# Designing an antibody against mitochondrial distribution and morphology protein 35

The target is mitochondrial distribution and morphology protein 35 from Plasmodiophora brassicae.

Target sequence: MSQFEARCKDVKDVYDECFSKWYKGEFLRGNLQEGCIDEFKQYRECYMGALRDKVKEIKNQRDQAAEGDSGSQL

Starting antibody Fv, numbered sequentially along each chain: VH: QVQLKQSGPGLVQPSQSLSITCTVSGFFLQFYYFHWVRQSPGKGLEWLGVIFLRKFYAYNTPFTSRLSINKDNSKSQVFFKMNSLQSNDTAIYYCARRDVLTSYAFEYWGQGTLVTVSA VL: DILLTQSPVILSVSPGERVSFSCRASQSIGKNLHWYQQRTNGSPRLLIKYANTPVSGIPSRFSGSGSGTDFTLSINSVESEDIADYYCQQNYSRPLTFGAGTKLELK

Predicted starting complex, target first:
């Protein structure tokens, strides 16, 4: 489980439970109409938010390292 | 640079098994569902099955007894296996990806794997 | 299973002409229909989703219309790169099904 999956475990568990009920109740009976759309959106937004936070953290670390080098490498 | 790369073509003898690996890159595998579709002169484009998030799957009824679809998120791979091939199983086999939110619209396809079952 | 009947089997037109592809469903499917282009030796390429929503990056000359049982894909001015087979696919009911396709060729 990635660090992003672990951070978003609660919303992922909500989606997985909803999906399991829809799959067993509707999809196996031939209904392709979507279920659990909002639950999926919340899970995806949580994951993408965690990823954006990590990217920002890495960028800040690189910017701090570059400022520490004082542009002498221009 | 979404990519779905399928293992190469195969010549298969009657009654043998077919295995195809779809290796994926350029996206987060956990947000997409993968389907397998084949294309033959006799039946055109034919849906074979789907693997959802986790181990939920479904197969088109004619293939239920001989088809197995799996995936491994850590390896970015989707696997297709079909047993007991006959000459009418000669086709190009595709893996296809859809967004969970884009109901069964296949935005990306593998390059296809030509499978020839000898007569 | 939902049967999708595409007509005609072959469309033969001159460059610059408008062309329309027909797909009829054996039951009402709302707008649960997608259109694909497939060039020789290529994989299917999604053009239109949900009957009338173009996919990002497709040329503006492609459009889709219809709902229920009768659907149309249109190219308002055919170009040589449009030589391909065109397929409709329904996403209303399992199993997913495709039409038999319409071949577009230039005179």
């Amino acid at each position: 489980m990635s660090q992003f999956e672990a951070r978003c475990k609660d919303v992922k568990d909500v989606y997985d439970e909803c999906f399991s009920k829809w799959y067993k109740g509707e999809f196996l009976r031939g209904n392709l109409q979507e279920g659990c759309i909002d639950e999926f959106k919340q899970y995806r937004e949580c994951y993408m938010g965690a990823l954006r936070d990590k990217v920002k953290e890495i960028k800040n670390q690189r910017d701090q390292a570059a400022e520490g080098d004082s542009g002498s490498q221009l | 640079q979404v990519q779905l790369k399928q293992s190469g073509p195969g010549l298969v003898q009657p009654s043998q098994s077919l295995s195809i690996t779809c290796t994926v890159s350029g996206f987060f595998l956990q947000f997409y569902y993968f389907h397998w579709v084949r294309q033959s002169p006799g039946k055109g484009l034919e849906w074979l099955g789907v693997i959802f998030l986790r181990k939920f799957y479904a197969y088109n009824t004619p293939f239920t007894s001989r088809l197995s679809i799996n995936k491994d998120n850590s390896k970015s791979q989707v696997f297709f296996k079909m047993n007991s091939l006959q000459s009418n199983d000669t086709a190009i086999y595709y893996c296809a990806r859809r967004d969970v939110l884009t109901s069964y619209a296949f935005e990306y396809w593998g390059q296809g794997t030509l499978v020839t079952v000898s007569a | 299973d939902i049967l999708l009947t595409q007509s005609p089997v072959i469309l033969s037109v001159s460059p610059g002409e408008r062309v329309s592809f027909s797909c009829r469903a054996s039951q009402s499917i709302g707008k649960n229909l997608h259109w694909y282009q497939q060039r020789t030796n290529g994989s299917p390429r999604l053009l239109i989703k949900y009957a009338n929503t173009p996919v990002s990056g497709i040329p503006s000359r492609f459009s889709g219309s219809g709902s229920g049982t009768d659907f149309t894909l249109s190219i308002n001015s055919v170009e040589s790169e449009d030589i391909a087979d065109y397929y409709c696919q329904q996403n209303y009911s399992r199993p997913l099904t495709f039409g038999a396709g319409t071949k577009l060729e230039l005179k």

No experiment stands behind these structures or binding outcomes; all are computed predictions.

## Step 1

Is the interaction likely to be reinforced by heavy-chain F56I + light-chain S93H?

Result: No, it is predicted to stay about the same. In CDR-H2, I56 keeps target F19 and Y23 but loses S20. In CDR-L3, H93 gains a hydrogen bond to the target's R29 backbone. The starting design remains the reference, meaning the best so far.

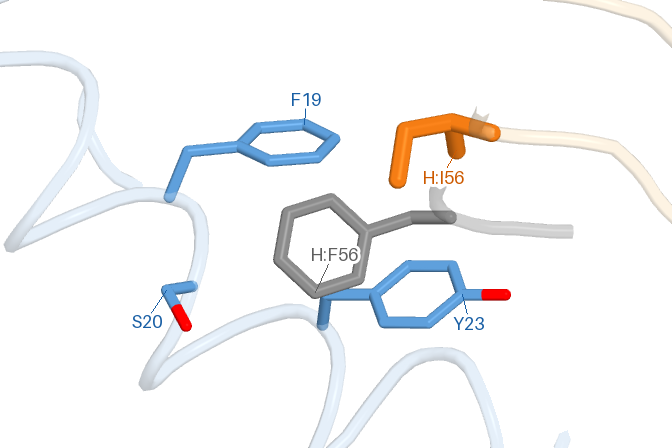
Heavy-chain F56I beside target F19, S20 and Y23, with the old side chain gray, the new one orange and target residues blue. Throughout, dashed lines are the polar contacts of just the one model drawn; the discussion ignores those that don't recur across predictions.

## Step 2

Would heavy-chain Y33L + F56Y make the antibody bind any differently?

Result: Essentially no differently, by prediction. In CDR-H1, L33 gives up tyrosine's hydrogen bond to target Y15 and its contact with F19. The new hydroxyl on Y56 bonds to target S20, which may compensate.

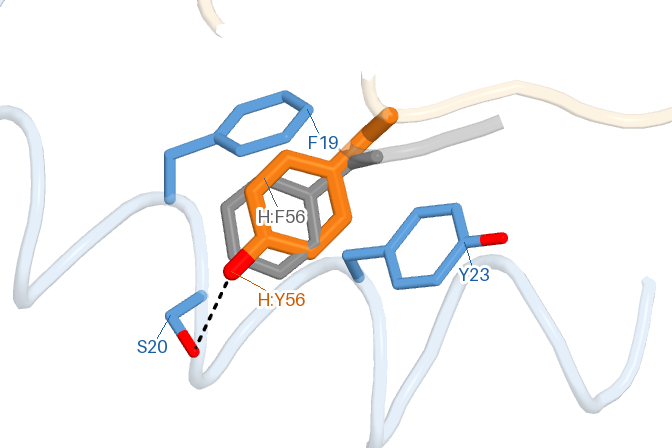
Heavy-chain F56Y beside target F19, S20 and Y23.

## Step 3

Would heavy-chain S103E + light-chain Y92E make a stronger or weaker candidate?

Result: Neither; predicted binding is equivalent. In CDR-H3, E103 finds no steady partner, while E92 loses the backbone hydrogen bond to target Q33. Both positions seem peripheral enough to tolerate a charge.

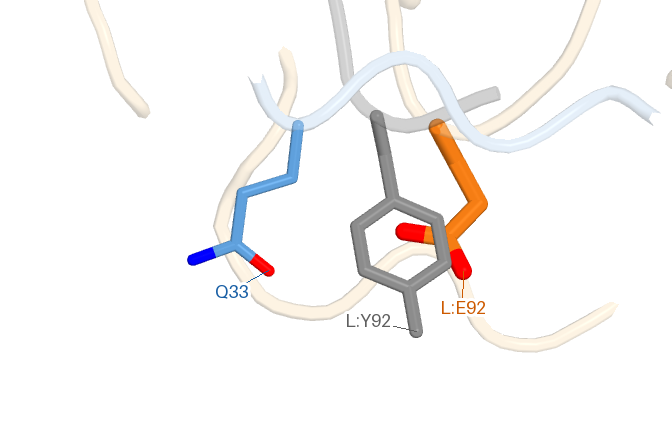
Light-chain Y92E beside target Q33.

## Step 4

Imagine the reference with heavy-chain R54L + Y57N. How would its affinity compare?

Result: Predicted affinity is comparable. L54 merely rests against target D16, losing a salt bridge but also a likely repulsion from target K12. N57 keeps the hydrogen bond to target Y23, which uses the antibody's backbone and so needs no particular side chain.

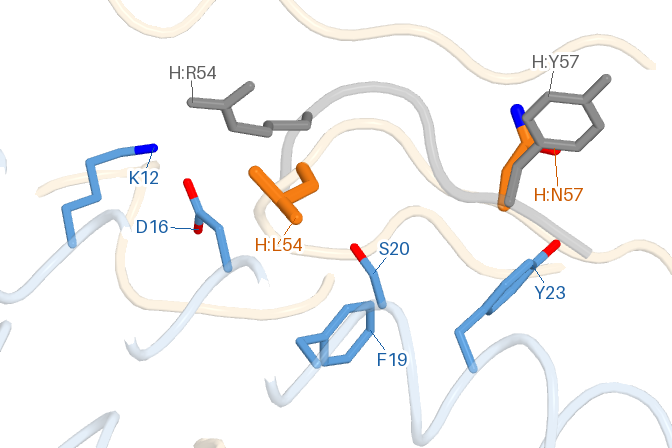
Heavy-chain R54L + Y57N beside target K12, D16, F19, S20 and Y23.

## Step 5

With light-chain N32R + L96D, would you call the binder stronger or weaker?

Result: Neither, the prediction says. In CDR-L1, R32 gains a salt bridge to target E34, but D96 largely gives up leucine's hydrophobic contact with target L32. The bridge from heavy-chain D99 to target R44 also goes, so gain and losses may cancel.

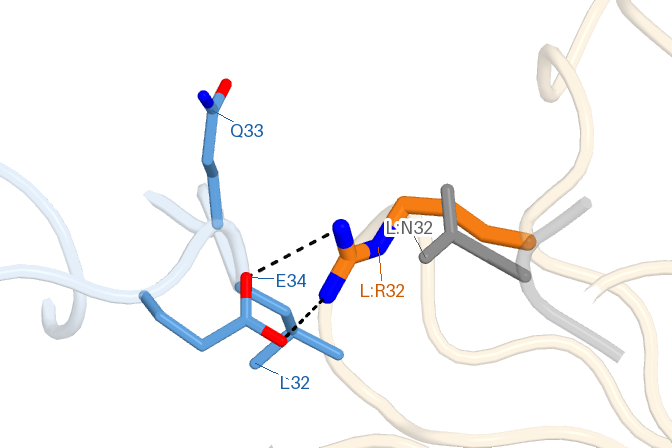
Light-chain N32R beside target L32, Q33 and E34.

## Step 6

Is heavy-chain F31I + light-chain S93Y an upgrade?

Result: More of a predicted sidegrade. Still hydrophobic, I31 keeps target Y43, R44 and Y47, trades F40 for M48 and adds a backbone hydrogen bond with R44. Y93 settles against target loop residues G30 and N31. None of the swaps so far is carried forward.

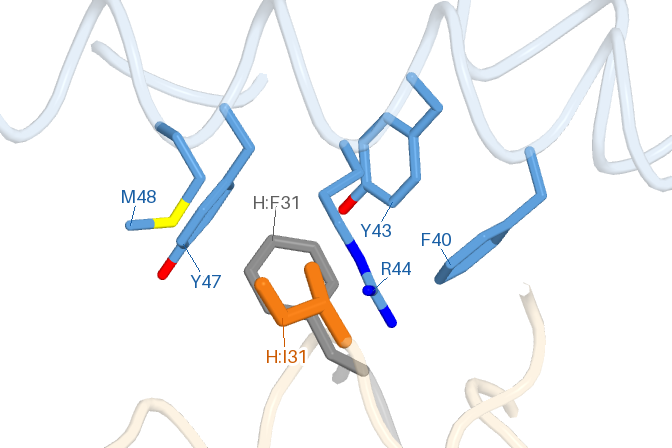
Heavy-chain F31I beside target F40, Y43, R44, Y47 and M48.

## Step 7

Is the interaction likely to be reinforced by heavy-chain F52L + R54K?

Result: Yes, it is predicted to be reinforced. L52 covers the same aromatic patch as phenylalanine: target F19, Y23 and F27. K54 has no steady contact, shedding both the bridge to target D16 and the proximity to K12. Heavy-chain Y33 moves its hydrogen bond from target Y15 to E34. A better fit or less repulsion could be responsible, but neither swap is isolated. This becomes the reference.

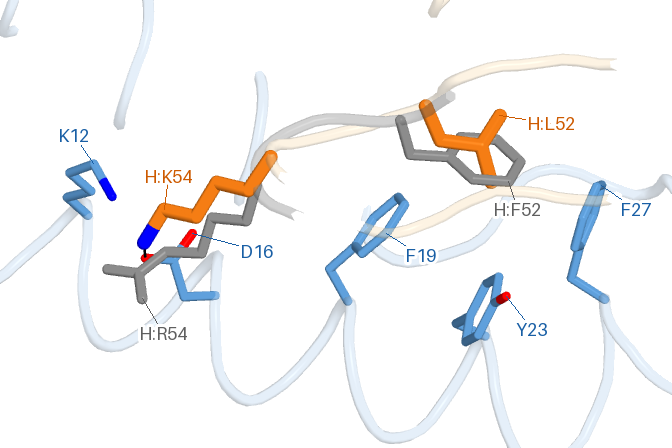
Heavy-chain F52L + R54K beside target K12, D16, F19, Y23 and F27.

## Step 8

Would heavy-chain F31L + K54R change how the antibody binds?

Result: Yes, it is expected to bind more weakly. L31 retains only target Y43, abandoning F40, R44 and Y47. R54 recovers its salt bridge to target D16, apparently not enough to offset that lost surface. The reference stands.

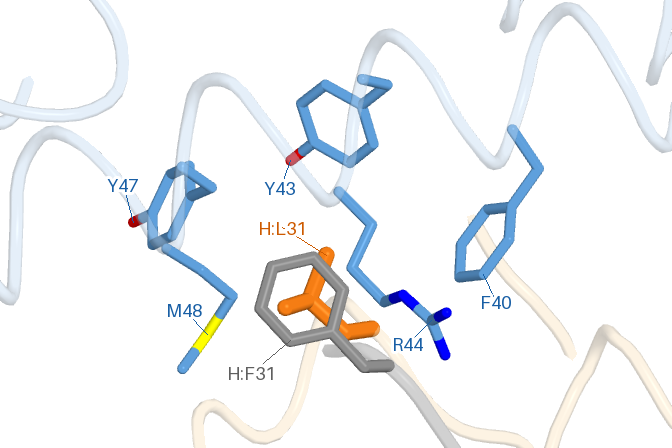
Heavy-chain F31L beside target F40, Y43, R44, Y47 and M48.

## Step 9

Would heavy-chain L52E + light-chain S93D make a stronger or weaker candidate?

Result: Much weaker, by prediction. E52 keeps target F19 but loses Y23 and F27, while D93, like serine, only grazes the target loop. The likelier cause is a carboxylate, costly to strip of water, placed against aromatic rings.

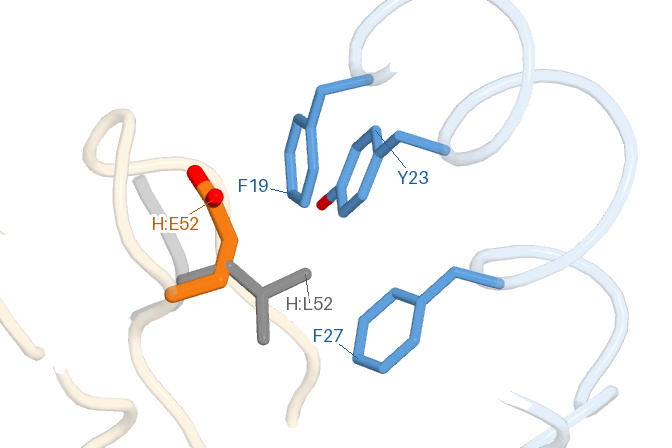
Heavy-chain L52E beside target F19, Y23 and F27.

## Step 10

Suppose the reference carries heavy-chain V100M + light-chain S93Y. How would its affinity compare?

Result: Predicted affinity is lower. M100 touches target E34 and F40 just as valine does, and Y93 adds contacts with target G30 and N31 and a hydrogen bond to the R29 backbone. Heavy-chain F28 loses target Y47, but the contacts do not clearly explain the decline.

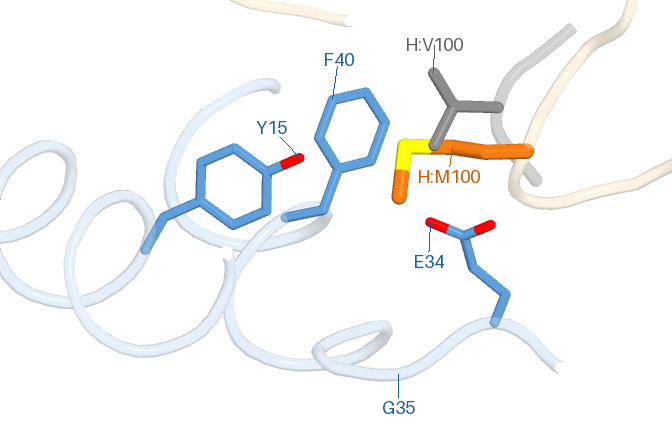
Heavy-chain V100M beside target Y15, E34, G35 and F40.

## Step 11

Given heavy-chain F56Y + light-chain R94S, would you call the binder stronger or weaker?

Result: Neither; modelled binding is comparable. Y56 again bonds to target S20. Short S94 loses arginine's hydrogen bonds to the target's F27 and L28 backbone, along with its close fit against F27 and L32. Either Y56 compensates or those contacts contribute little.

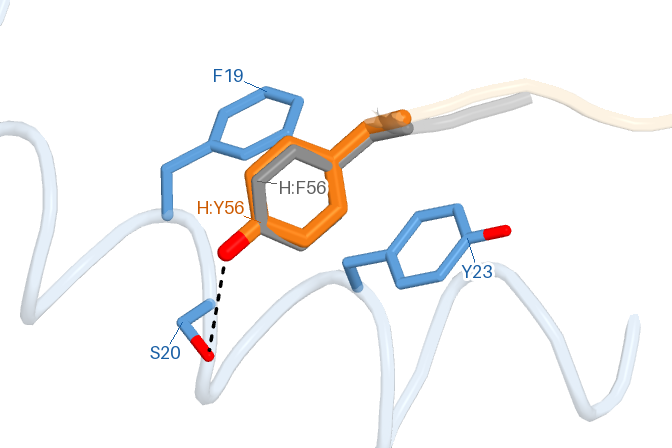
Heavy-chain F56Y beside target F19, S20 and Y23.

## Step 12

Is heavy-chain Y33F + L52G an upgrade?

Result: No, a large predicted downgrade. The antibody cannot be placed reliably, so its new contacts are unknown. F33 lacks the hydroxyl that bonds to target E34, and glycine has no side chain to cover target F19, Y23 and F27. Since position 33 tolerates leucine in step 2, glycine is the likelier culprit.

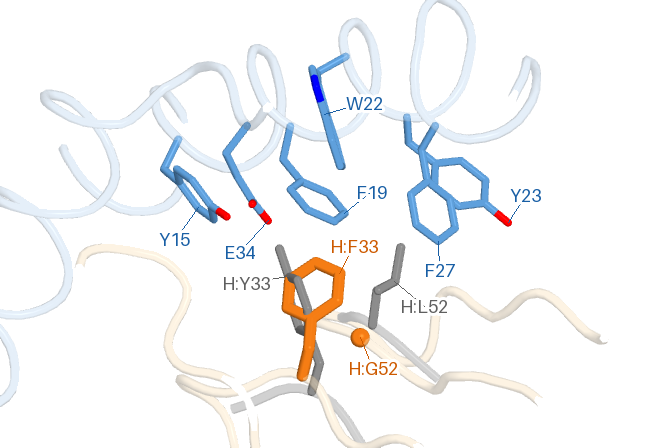
Heavy-chain Y33F + L52G beside target Y15, F19, W22, Y23, F27 and E34.

## Step 13

Is the interaction likely to be reinforced by heavy-chain Y33W + L101I?

Result: No, it is predicted to stay much as it is. W33 trades target F19 for W22 and still touches E34, though without the hydrogen bond. I101 loses target I37 but keeps F40 and K41. Both sites remain hydrophobic, which may explain the tolerance.

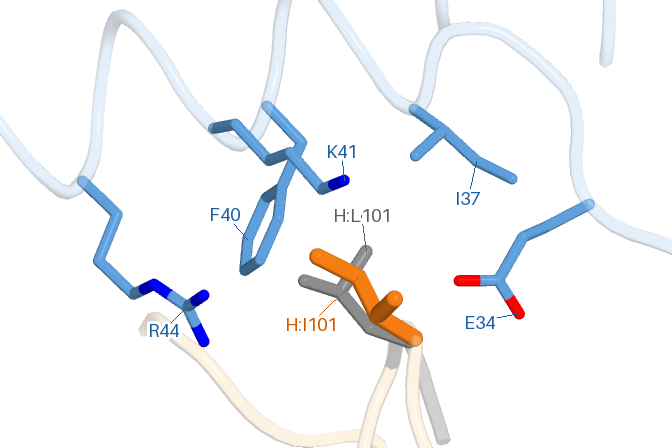
Heavy-chain L101I beside target E34, I37, F40, K41 and R44.

## Step 14

Would heavy-chain V100W + L101D make the antibody bind any differently?

Result: Yes, more weakly, according to the prediction. Bulky W100 keeps target F40 and exchanges E34 for I37. D101 loses leucine's hold on target I37, F40 and K41 and forms no salt bridge, despite nearby basic residues. This site seems to favor a nonpolar side chain, though tryptophan may share the blame.

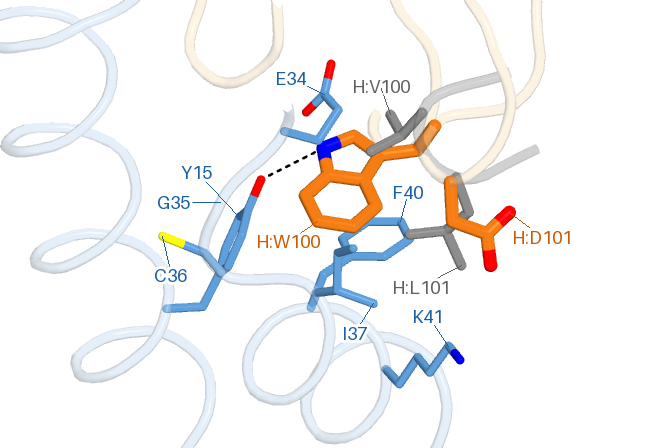
Heavy-chain V100W + L101D beside target Y15, E34, G35, C36, I37, F40 and K41.

## Step 15

Would heavy-chain L52K + L53Y make a stronger or weaker candidate?

Result: Weaker, by prediction. K52 hydrogen-bonds to target Y15 and keeps F19, but loses Y23 and F27, as glutamate does. Y53 keeps target Y15 but loses F19, and the salt bridge from heavy-chain R98 to target E34 breaks. Either charge seems ill suited to position 52.

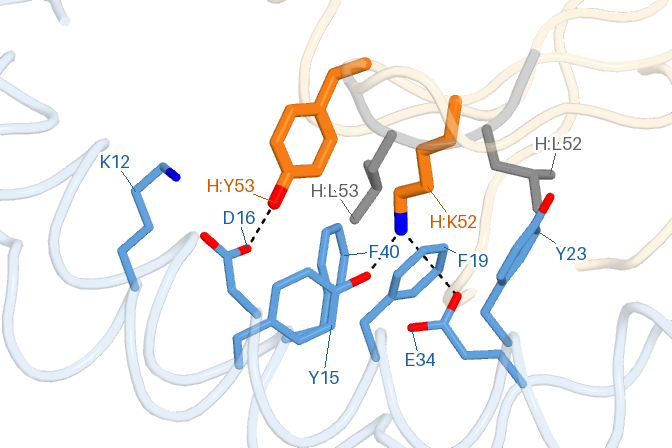
Heavy-chain L52K + L53Y beside target K12, Y15, D16, F19, Y23, E34 and F40.

## Step 16

Picture the reference with heavy-chain F31Q + K54Q. How would its affinity compare?

Result: Predicted affinity is far lower. Q31 hydrogen-bonds to target R44 but abandons F40, Y43 and Y47. Q54, like lysine, has no steady partner. The lost aromatic contacts are the likelier cause, although the removed charge could also matter.

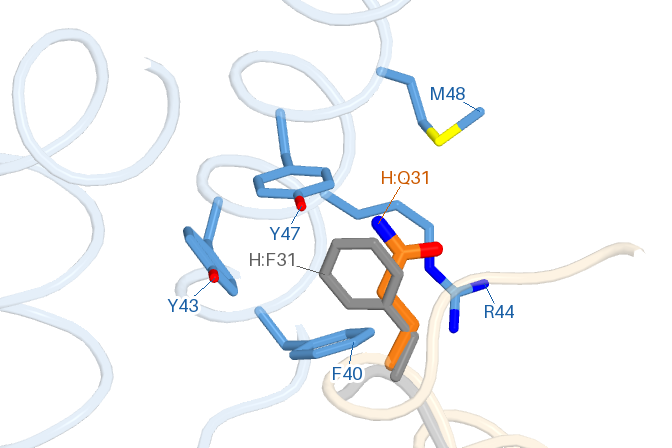
Heavy-chain F31Q beside target F40, Y43, R44, Y47 and M48.

## Step 17

With heavy-chain F28L + L53K, would you call the binder stronger or weaker?

Result: Stronger, by prediction. In CDR-H1, L28 keeps target Y47 and M48 while releasing L51, and heavy-chain Q30 now rests against Y47. K53 gives up target Y15 but forms a salt bridge to D16 while still lying against F19, a good use of lysine's charged tip and nonpolar stem. Heavy-chain Y33 loses target E34. The new bridge may drive the gain, but the swaps are only tested together. This becomes the reference.

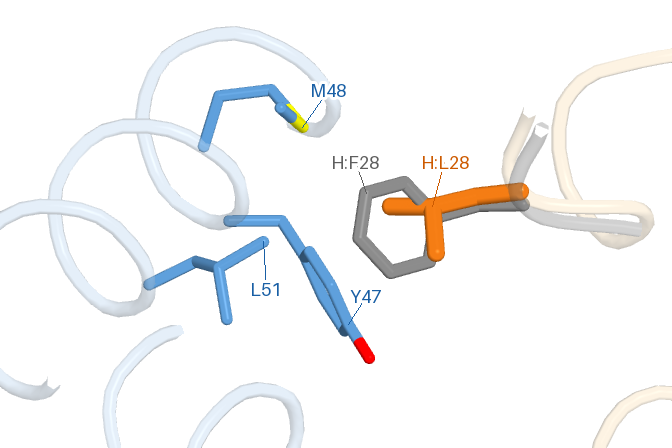
Heavy-chain F28L beside target Y47, M48 and L51.

## The best design

The best design carries heavy-chain F28L + F52L + L53K + R54K. It is predicted to bind far better than the start, with moderate confidence in the modelled interface.

Final sequence: VH: QVQLKQSGPGLVQPSQSLSITCTVSGFLLQFYYFHWVRQSPGKGLEWLGVILKKKFYAYNTPFTSRLSINKDNSKSQVFFKMNSLQSNDTAIYYCARRDVLTSYAFEYWGQGTLVTVSA VL: DILLTQSPVILSVSPGERVSFSCRASQSIGKNLHWYQQRTNGSPRLLIKYANTPVSGIPSRFSGSGSGTDFTLSINSVESEDIADYYCQQNYSRPLTFGAGTKLELK

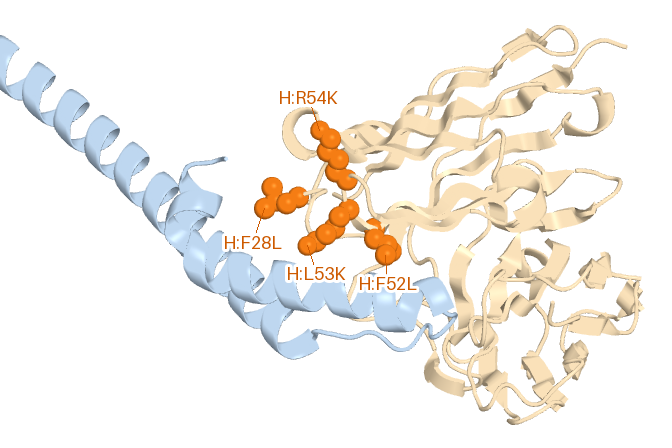
The whole final complex, with the target pale blue, the binder pale orange and side chains that differ from the start as orange spheres.

## What this target wants

The predictions favor hydrophobic cover on two helical patches. Target F19, Y23 and F27 take leucine at heavy-chain 52, supported by F56 and A58. The surface from target I37 to M48 takes heavy-chain L28, F31, V100 and L101, with isoleucine tolerated at 31 and 101.

Around these patches, the favored design pairs heavy-chain K53 with target D16, heavy-chain R98 with target E34, and heavy-chain Q30 with target Y43 and Y47. Light-chain R94 contacts the target's F27 and L28 backbone but appears replaceable.

Because the swaps come in pairs, individual blame is inferred. Still, the predictions argue against charge or glycine at heavy-chain 52, leucine or glutamine at 31, larger residues at 100 and aspartate at 101. They also disfavor giving up aromatic contacts to gain a hydrogen bond.